# Mutations in a minibinder against TsaE

The target is the bacterial tRNA threonylcarbamoyladenosine biosynthesis protein TsaE.

Target sequence: MIVLAKNLSETEKLARRVALELRVGREATILALSGDLGSGKTTFVKALAKALGVRGVATSPTFVLLKKYHLAPSKTTQTGFHQLIHGDFYRLQDSRDLAPLKWAELVLEPKNLIVIEWPEQVGGVGKKAKAIFFKHLSENEREIKIPWLKENSLKN

Starting binder sequence: SPEEEAEEEFAYLIFQLIRDHRRFIRRQERAGASRRTLRRLRREFSAFIDYLFEKFEEAEAAAQ

Here is the predicted structure of the unmutated complex.
């Protein structure tokens, strides 16, 4: 699925749709967000967090690498996810930099929804990660590619 | 499913290409490449990525 987002509201709408499509699996669900600075990644994360009843996602955690948030109790019942983990790997060099974060333990927990900016810095965050590609087109326009999300929409 | 595996493998390839391109651009910056040269290289890479997405979508459609 390819979306041309002409404003902030369209990016937010797409994030809400993604939140509705996510399913708890046997391990953590990982969203891998690739795109340059200003391409809409952090805006998407804030909108996704809001849809999950998570407050306080303000900025990308570039220097702390990971921030953990609890979902609202009603959203844990609806989705099966208990924790949102927001990461920014911009400053990392390779996958060995993940060891101090106890990344393997985070990935094994099915109740974790993990959202990573700059996943390419460590060679990706696993082959089963759900990739989203953001491209800055102009001042107000972003292109968002979601290969795993079908364009099938409800009849309208 | 075969479709999900193909999507996962394609995304992984794209991540590797993006990582390699970012390293290449950093090397060109350190070598003193002009802003005009760097913009051209970014445009060419962006066009290459768009081409790969087009071919992936064509291959998925043909497999139906």
């Amino acid at each position: 699925m390819i979306v041309l987002a002409k404003n902030l509201s369209e990016t937010e709408k797409l994030a809400r749709r993604v939140a509705l499509e996510l399913r708890v699996g046997r391990e953590a669900t990982i969203l891998a967000l690739s795109g340059d600075l200003g391409s809409g990644k952090t805006t998407f994360v804030k909108a996704l967090a809001k849809a999950l009843g998570v407050r306080g996602v303000a900025t990308s955690p570039t220097f702390v690498l990971l921030k953990k948030y609890h979902l609202a109790p009603s959203k844990t019942t609806q989705t099966g996810f208990h924790q949102l983990i927001h990461g920014d790997f911009y400053r990392l060099q390779d996958s060995r930099d993940l060891a101090p974060l106890k990344w393997a333990e985070l990935v094994l927990e099915p109740k974790n929804l993990i959202v990573i900016e700059w996943p390419e810095q460590v060679g990706g965050v696993g082959k089963k990660a759900k990739a989203i590609f953001f491209k800055h087109l102009s001042e107000n326009e972003r292109e968002i590619k979601i290969p795993w999300l079908k364009e099938n929409s409800l009849k309208n | 499913s075969p479709e999900e595996e193909a999507e996962e493998e394609f995304a992984y390839l794209i991540f590797q290409l993006i990582r390699d391109h970012r390293r290449f651009i950093r090397r060109q910056e350190r070598a003193g490449a002009s802003r005009r040269t760097l913009r051209r290289l970014r445009r060419e890479f962006s066009a290459f990525i768009d081409y790969l997405f087009e071919k992936f979508e064509e291959a998925e459609a043909a497999a139906q």

All structures and effects on binding described here are computed predictions, which only experiments could confirm.

## Design 1: Ala11 to Gly

The starting binder is the first template, and it has no reliable placement on TsaE from which to read contacts. Changing Ala11 to Gly in its first helix gives a design that scores below it. The placement stays uncertain, so contacts cannot explain the drop.

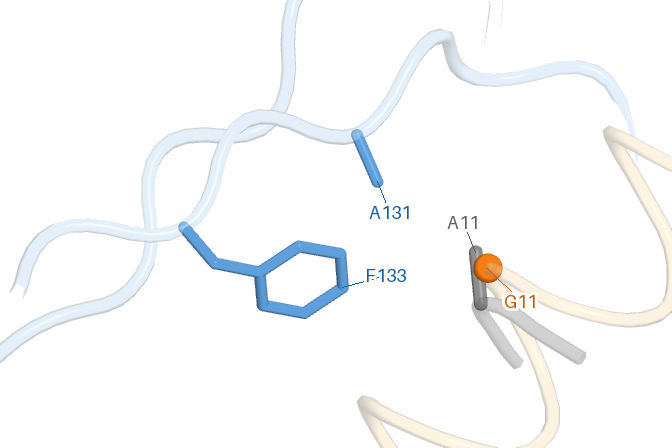
Ala11 to Gly near target Ala131 and Phe133, with the old side chain gray, the new one orange and target residues blue. These views use one predicted model apiece and draw its polar contacts as dashes; the text follows the consensus of the predictions, so the two can differ.

## Design 2: Ala11 to Gly, Arg23 to Lys

Ala11 to Gly is paired with Arg23 to Lys, another first-helix position without assignable contacts. The pair is inferior by the score. It also fails to dock convincingly, and the starting binder remains the template.

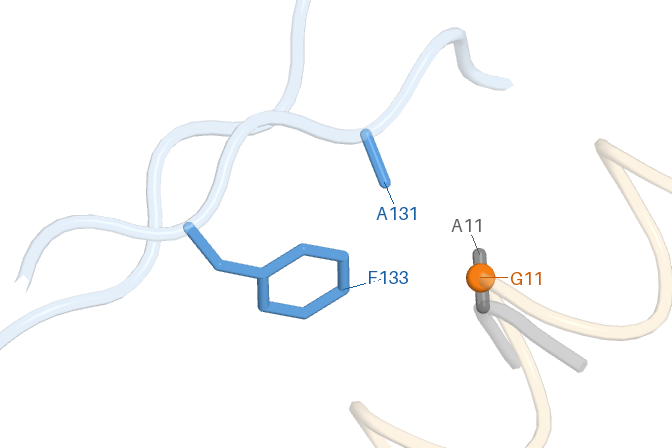
Ala11 to Gly beside target Ala131 and Phe133.

## Design 3: Pro2 to Ala, Glu57 to Tyr

Pro2 to Ala alters the start of the first helix, and Glu57 to Tyr the second helix; neither old residue has a defined partner. The modelled interface improves, and both mutations enter the template.

The binder now takes a definite position. Its Tyr57 hydrogen-bonds to the backbone of target Met1 and rests against target Ile2, while Ala2 makes no lasting contact. Tyrosine may supply an anchor, although neither mutation is tested alone.

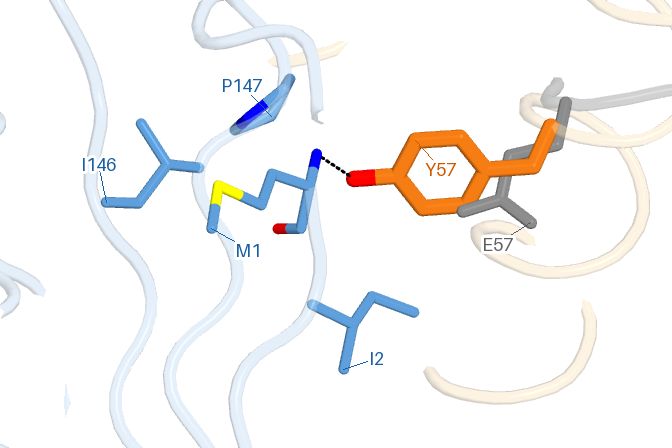
Glu57 to Tyr with target Met1, Ile2, Ile146 and Pro147.

## Design 4: Glu8 to Asp, Tyr57 to Leu

Glu8 to Asp shortens a side chain lying against target Lys128, and Tyr57 to Leu replaces the partner of target Met1 and Ile2. This design scores below the template. Its placement is unreliable, perhaps partly because leucine lacks tyrosine's hydrogen-bonding hydroxyl.

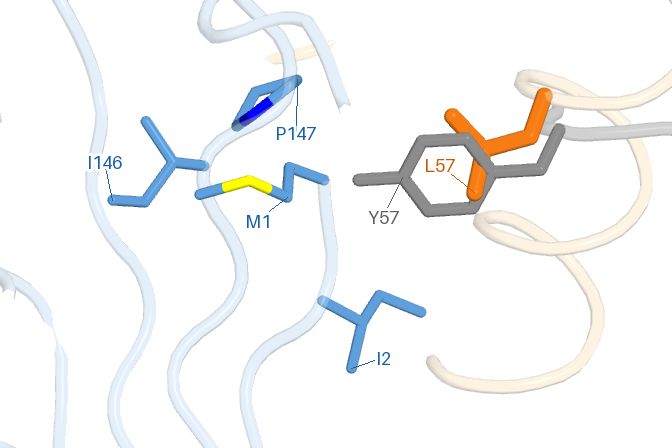
Tyr57 to Leu with target Met1, Ile2, Ile146 and Pro147.

## Design 5: Arg26 to Glu, Phe53 to Ser

Arg26 to Glu reverses a charge that only grazes target Gln121. Phe53 to Ser removes a second-helix ring packed against target Phe133 and Lys145. The modelled interface deteriorates, leaving no clear binding mode. Lost aromatic packing is a plausible cause, though the charge reversal may contribute.

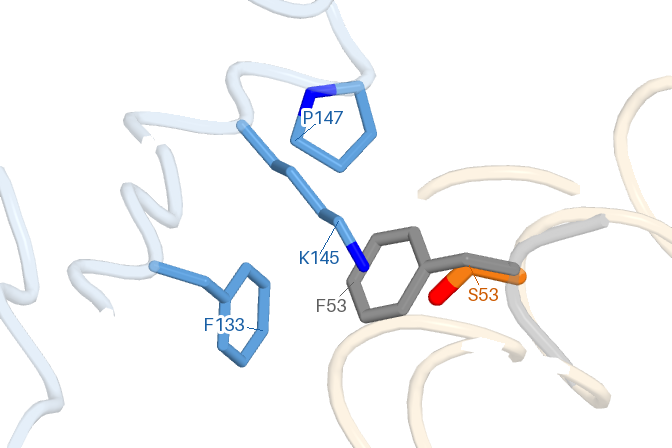
Phe53 to Ser, overlaid on the template's pose, with target Phe133, Lys145 and Pro147.

## Design 6: Glu7 to Trp, Ile18 to Trp, Arg19 to Ser, Asp50 to Glu

All four replaced residues touch TsaE. Binder Glu7 meets target Pro147 and Lys150, Ile18 meets target Glu120 and Phe133, Arg19 meets target Glu120 and Gly123, and Asp50 forms salt bridges with target Lys135 and Lys145. The combination scores far below the template and has no dependable placement. Bulky tryptophans may crowd the interface, but no single cause can be identified.

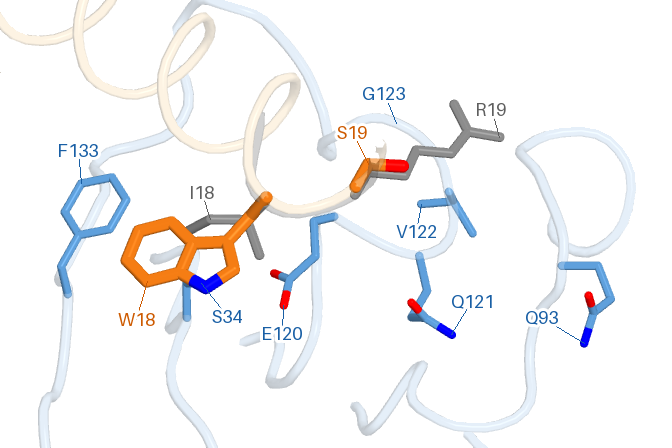
Ile18 to Trp and Arg19 to Ser, overlaid on the template's pose, with target Glu120, Gly123 and Phe133.

## Design 7: Arg22 to Met, Tyr51 to Glu

Arg22 to Met replaces a first-helix residue that lies against target Trp118 and forms salt bridges with target Asp36 and Glu120. Tyr51 to Glu changes a second-helix position without a regular partner. The result is superior by the score and becomes the template.

Binder Met22 packs against target Trp118 and Gln121, while Glu51 stays free. Binder Phe15 gains contact with target Glu120, and Arg26 hydrogen-bonds to target Gln121. A flexible, nonpolar side chain may suit the tryptophan ring, but either mutation could be responsible.

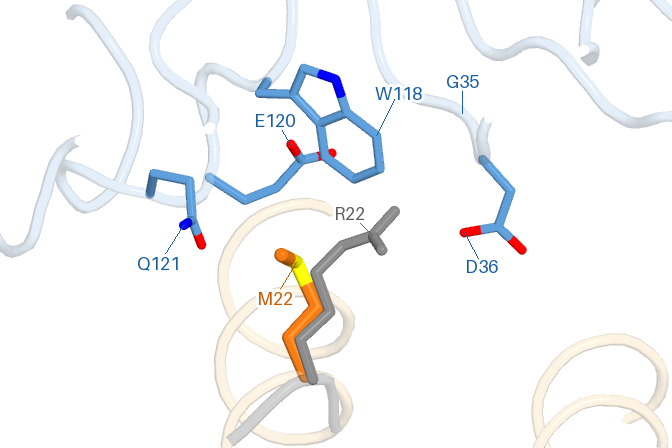
Arg22 to Met with target Asp36, Trp118, Glu120 and Gln121.

## Design 8: Ala11 to Gly

In this template, Ala11 to Gly removes a methyl group resting on target Phe133. The modelled interface deteriorates sharply, and the binder no longer docks reliably. Glycine offers less packing surface and tends to loosen helices, costs that this sequence apparently cannot absorb.

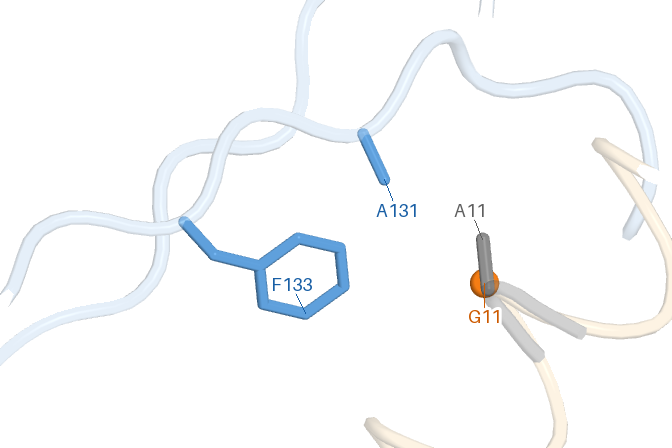
Ala11 to Gly next to target Ala131 and Phe133.

## Design 9: Asp50 to His, Phe53 to Gln

Asp50 to His removes the acid that pairs with target Lys135 and Lys145, close to the like-charged target Glu143. Phe53 to Gln replaces the ring against target Phe133 and Lys145. By the score, this design is far inferior. No trustworthy placement emerges, probably because the second helix gives up both charge pairing and nonpolar packing.

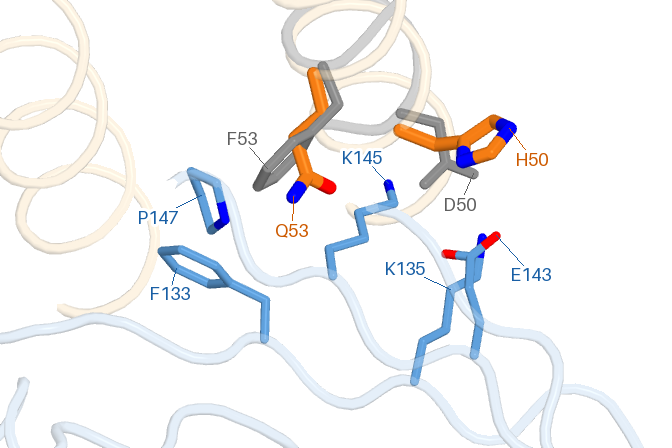
Asp50 to His and Phe53 to Gln, overlaid on the template's pose, with target Phe133, Lys135, Glu143 and Lys145.

## Design 10: Phe15 to Ile

Phe15 to Ile puts a smaller, branched side chain midway along the first helix, where the ring touches target Ala32, Ser34, Pro119, Glu120, Ala131 and Phe133. It scores above the template and is carried forward.

Ile15 touches only target Glu120 and Phe133. However, binder Tyr12 now reaches target Gly126, and binder Arg19 gains hydrogen bonds to the backbone of target Glu120 and Gln121. The compact residue may let the helix settle in a way that serves its neighbours.

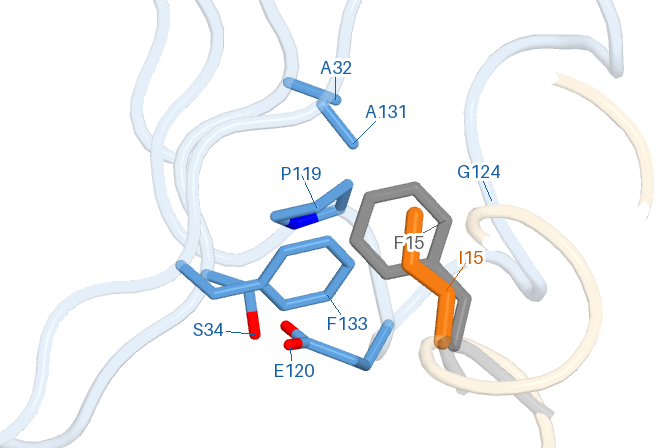
Phe15 to Ile among target Ala32, Ser34, Pro119, Glu120, Ala131 and Phe133.

## Design 11: Glu9 to Asp, Ala11 to Gly

Glu9 to Asp shortens a first-helix residue with no persistent contact, while Ala11 to Gly trims a partner of target Phe133. Together they score far below the template.

Asp9 remains free, and Gly11 only brushes target Ala131 and Phe133. Binder Glu7, Glu8 and Phe10 gain contacts with target Trp148, Lys130 and Pro147, respectively, but binder Gln16 loses its hydrogen bond to the backbone of target Gly123. This suggests an unfavorable shift of the helix.

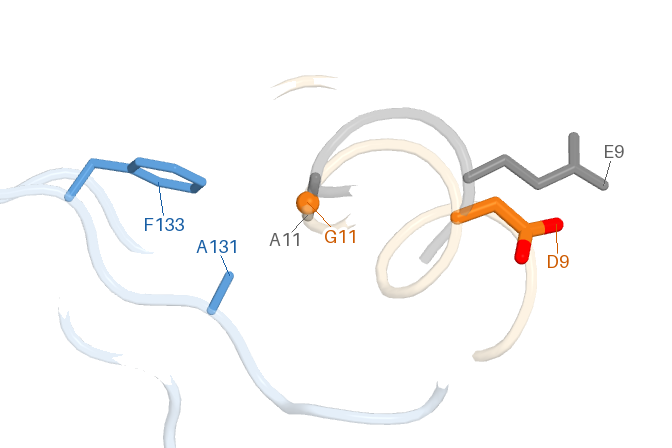
Ala11 to Gly and Glu9 to Asp, with target Ala131 and Phe133.

## Design 12: Ile14 to Leu

Ile14 to Leu moves the branch point of a first-helix side chain that leans on target Phe133. The modelled interface deteriorates greatly, and the binder's position becomes uncertain. Since both residues are nonpolar and equal in size, shape probably matters here.

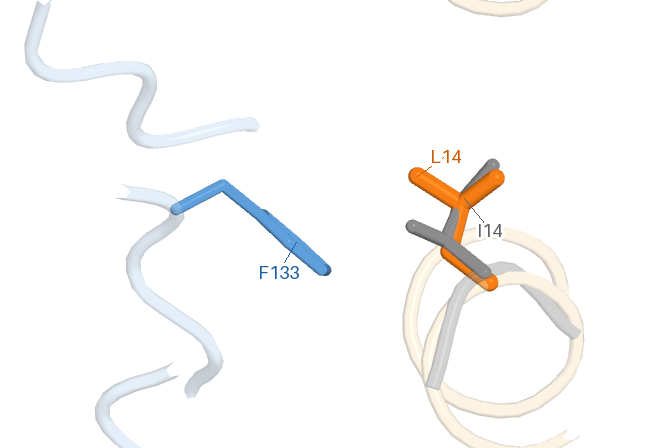
Ile14 to Leu beside target Phe133.

## Design 13: Ala11 to Val, Ile14 to Trp, Arg19 to Leu, Tyr57 to Val

Binder Ala11 and Ile14, both against target Phe133, become larger. Nonpolar residues replace Arg19, which hydrogen-bonds to the backbone of target Gln93, Glu120 and Gln121, and Tyr57, which bonds to that of target Met1. This design is far inferior by the score and lacks a credible placement. Crowding and lost hydrogen bonds could both contribute.

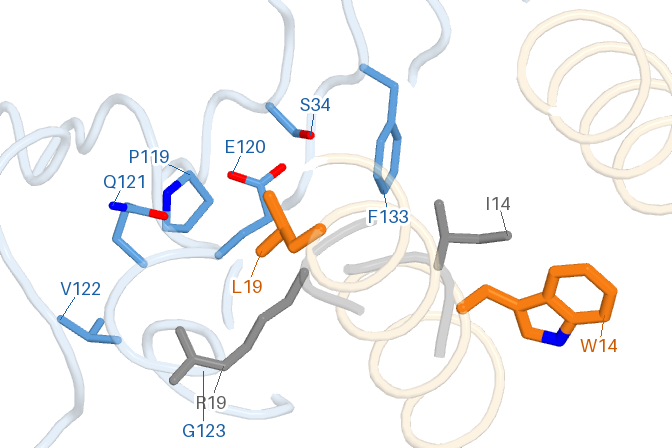
Arg19 to Leu and Ile14 to Trp, overlaid on the template's pose, with target Glu120, Gln121 and Phe133.

## Design 14: Ile15 to Pro, Met22 to Arg, Gln28 to Met, Tyr57 to Glu

Of the replaced residues, Ile15 touches target Glu120 and Phe133, Met22 touches target Trp118 and Glu120, and Tyr57 holds target Met1 and Ile2; Gln28 has no stable partner. The design scores far below the template, without a settled binding mode. Proline probably disrupts the first helix, though its effect cannot be separated from the others.

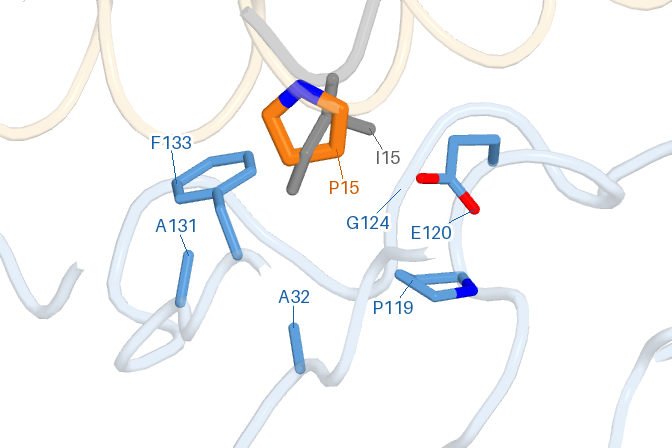
Ile15 to Pro, overlaid on the template's pose, with target Pro119, Glu120 and Phe133.

## Design 15: Ala11 to Gly, Leu13 to Met

Ala11 to Gly, facing target Phe133, comes with Leu13 to Met at a first-helix position without consistent contact. The modelled interface deteriorates markedly.

Gly11 scarcely reaches the target, and Met13 finds no partner. Binder Glu7, Phe10 and Tyr12 gain packing, but Glu8 loses target Lys128, Met22 loses target Trp118, and Gln16 loses its hydrogen bond to target Gly123. The losses appear to outweigh the gains.

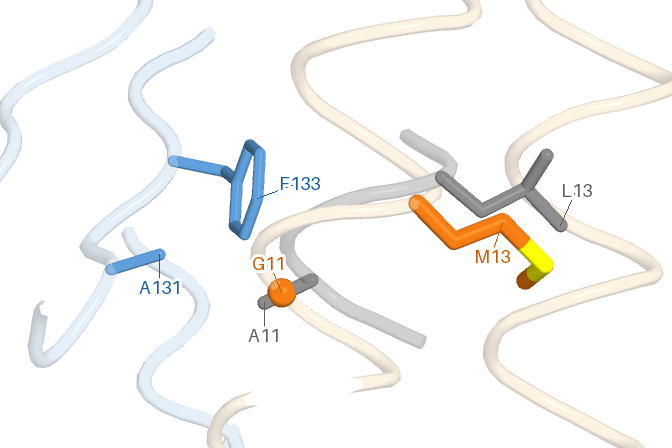
Ala11 to Gly and Leu13 to Met, with target Ala131 and Phe133.

## Design 16: Ile15 to Met

Ile15 to Met puts a longer, unbranched chain where isoleucine meets target Glu120 and Phe133. The score places this design far below the template.

Met15 packs against target Pro119, Ala131 and Phe133, and binder Glu9 gains a salt bridge with target Lys127. Binder Arg19, however, loses its hydrogen bonds to the backbone of target Glu120 and Gln121. These are also absent with Phe15, suggesting that longer side chains here hold Arg19 out of position.

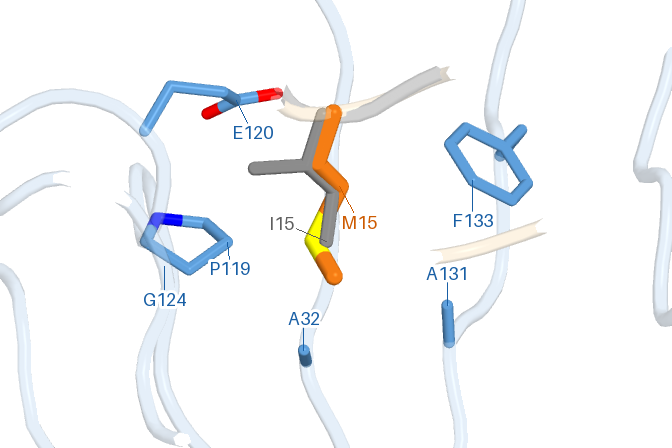
Ile15 to Met among target Pro119, Glu120, Ala131 and Phe133.

## Design 17: Ile15 to Thr, Arg19 to Lys

Ile15 to Thr brings a hydroxyl to the contact with target Glu120 and Phe133. Arg19 to Lys keeps the charge of the residue bonded to the target backbone around Glu120. The pair is far inferior by the score, and docking becomes unreliable. Threonine may be too polar, and lysine may be unable to reproduce arginine's spread of hydrogen bonds.

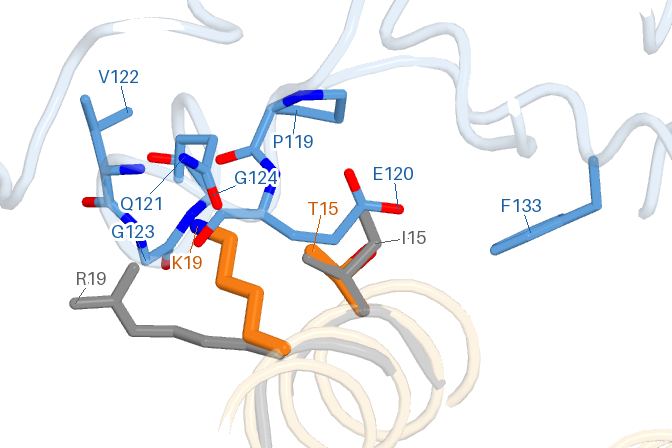
Ile15 to Thr and Arg19 to Lys, overlaid on the template's pose, with target Glu120, Gln121, Gly123 and Phe133.

## Design 18: Glu9 to Asp, Ala11 to Gly, Glu44 to Ala, Ser46 to Asp

Glu9 to Asp and Ala11 to Gly are joined by Glu44 to Ala and Ser46 to Asp in the second helix. In the template, Ala11 touches target Phe133 and Ser46 hydrogen-bonds to target Lys135, while neither glutamate has a regular partner. The design scores above the template, and all four mutations are kept.

Gly11 just skims target Ala131 and Phe133, and the other new residues make no lasting contact. Binder Glu7 gains packing against target Trp148, as do Phe10 and Phe56 against target Pro147. Only the mutations at 44 and 46 distinguish this design from Design 11, so one or both reverse that outcome, although their own contacts do not explain how.

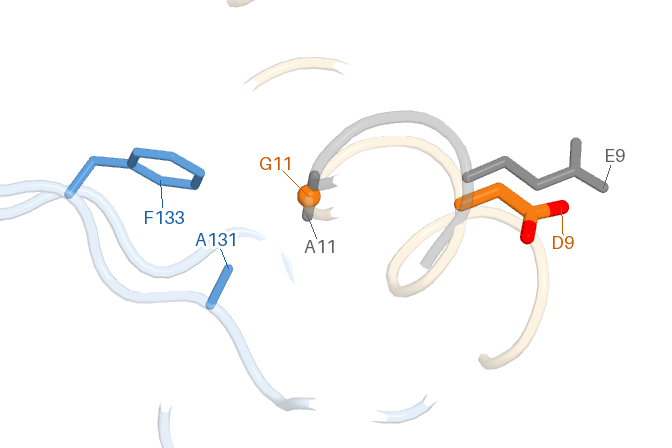
Ala11 to Gly and Glu9 to Asp, shown with target Ala131 and Phe133.

## The resulting binder

Design 18 is the best overall, scoring far above the starting binder with a confidently predicted interface. It carries Pro2 to Ala, Glu9 to Asp, Ala11 to Gly, Phe15 to Ile, Arg22 to Met, Glu44 to Ala, Ser46 to Asp, Tyr51 to Glu and Glu57 to Tyr.

Final binder sequence: SAEEEAEEDFGYLIIQLIRDHMRFIRRQERAGASRRTLRRLRRAFDAFIDELFEKFYEAEAAAQ

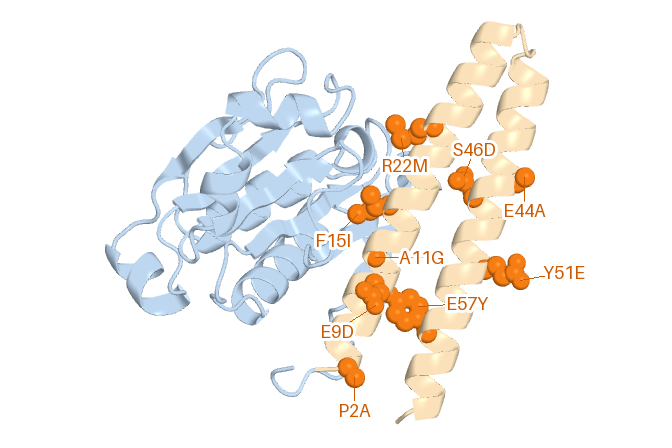
The whole final complex, with the target pale blue, the binder pale orange and side chains that differ from the start as orange spheres.

## What TsaE wants from a binder

The predictions favor a closely fitted nonpolar cluster around target Phe133, made of binder Ile14, Ile15, Ile18 and Phe53. Isoleucine is preferred to leucine at 14, and to phenylalanine or methionine at 15. Beyond this core, binder Met22 covers target Trp118, and Phe10 and Phe56 cover target Pro147.

The favored polar contacts are hydrogen bonds to the target backbone, from binder Arg19 to Glu120 and Gln121, from binder Gln16 to Gly123, and from binder Tyr57 to Met1. Binder acids meet the target's lysines, with Asp50 at Lys135 and Lys145, and Glu3, Glu7 and Glu60 at Lys150.

The predictions disfavor tryptophan, proline or polar residues in the core, and replacement of Arg19, Asp50 or Tyr57, although that evidence comes from combined mutations. At binder position 11, alanine is the safer choice, since glycine scores well only in the design that also carries Ala44 and Asp46.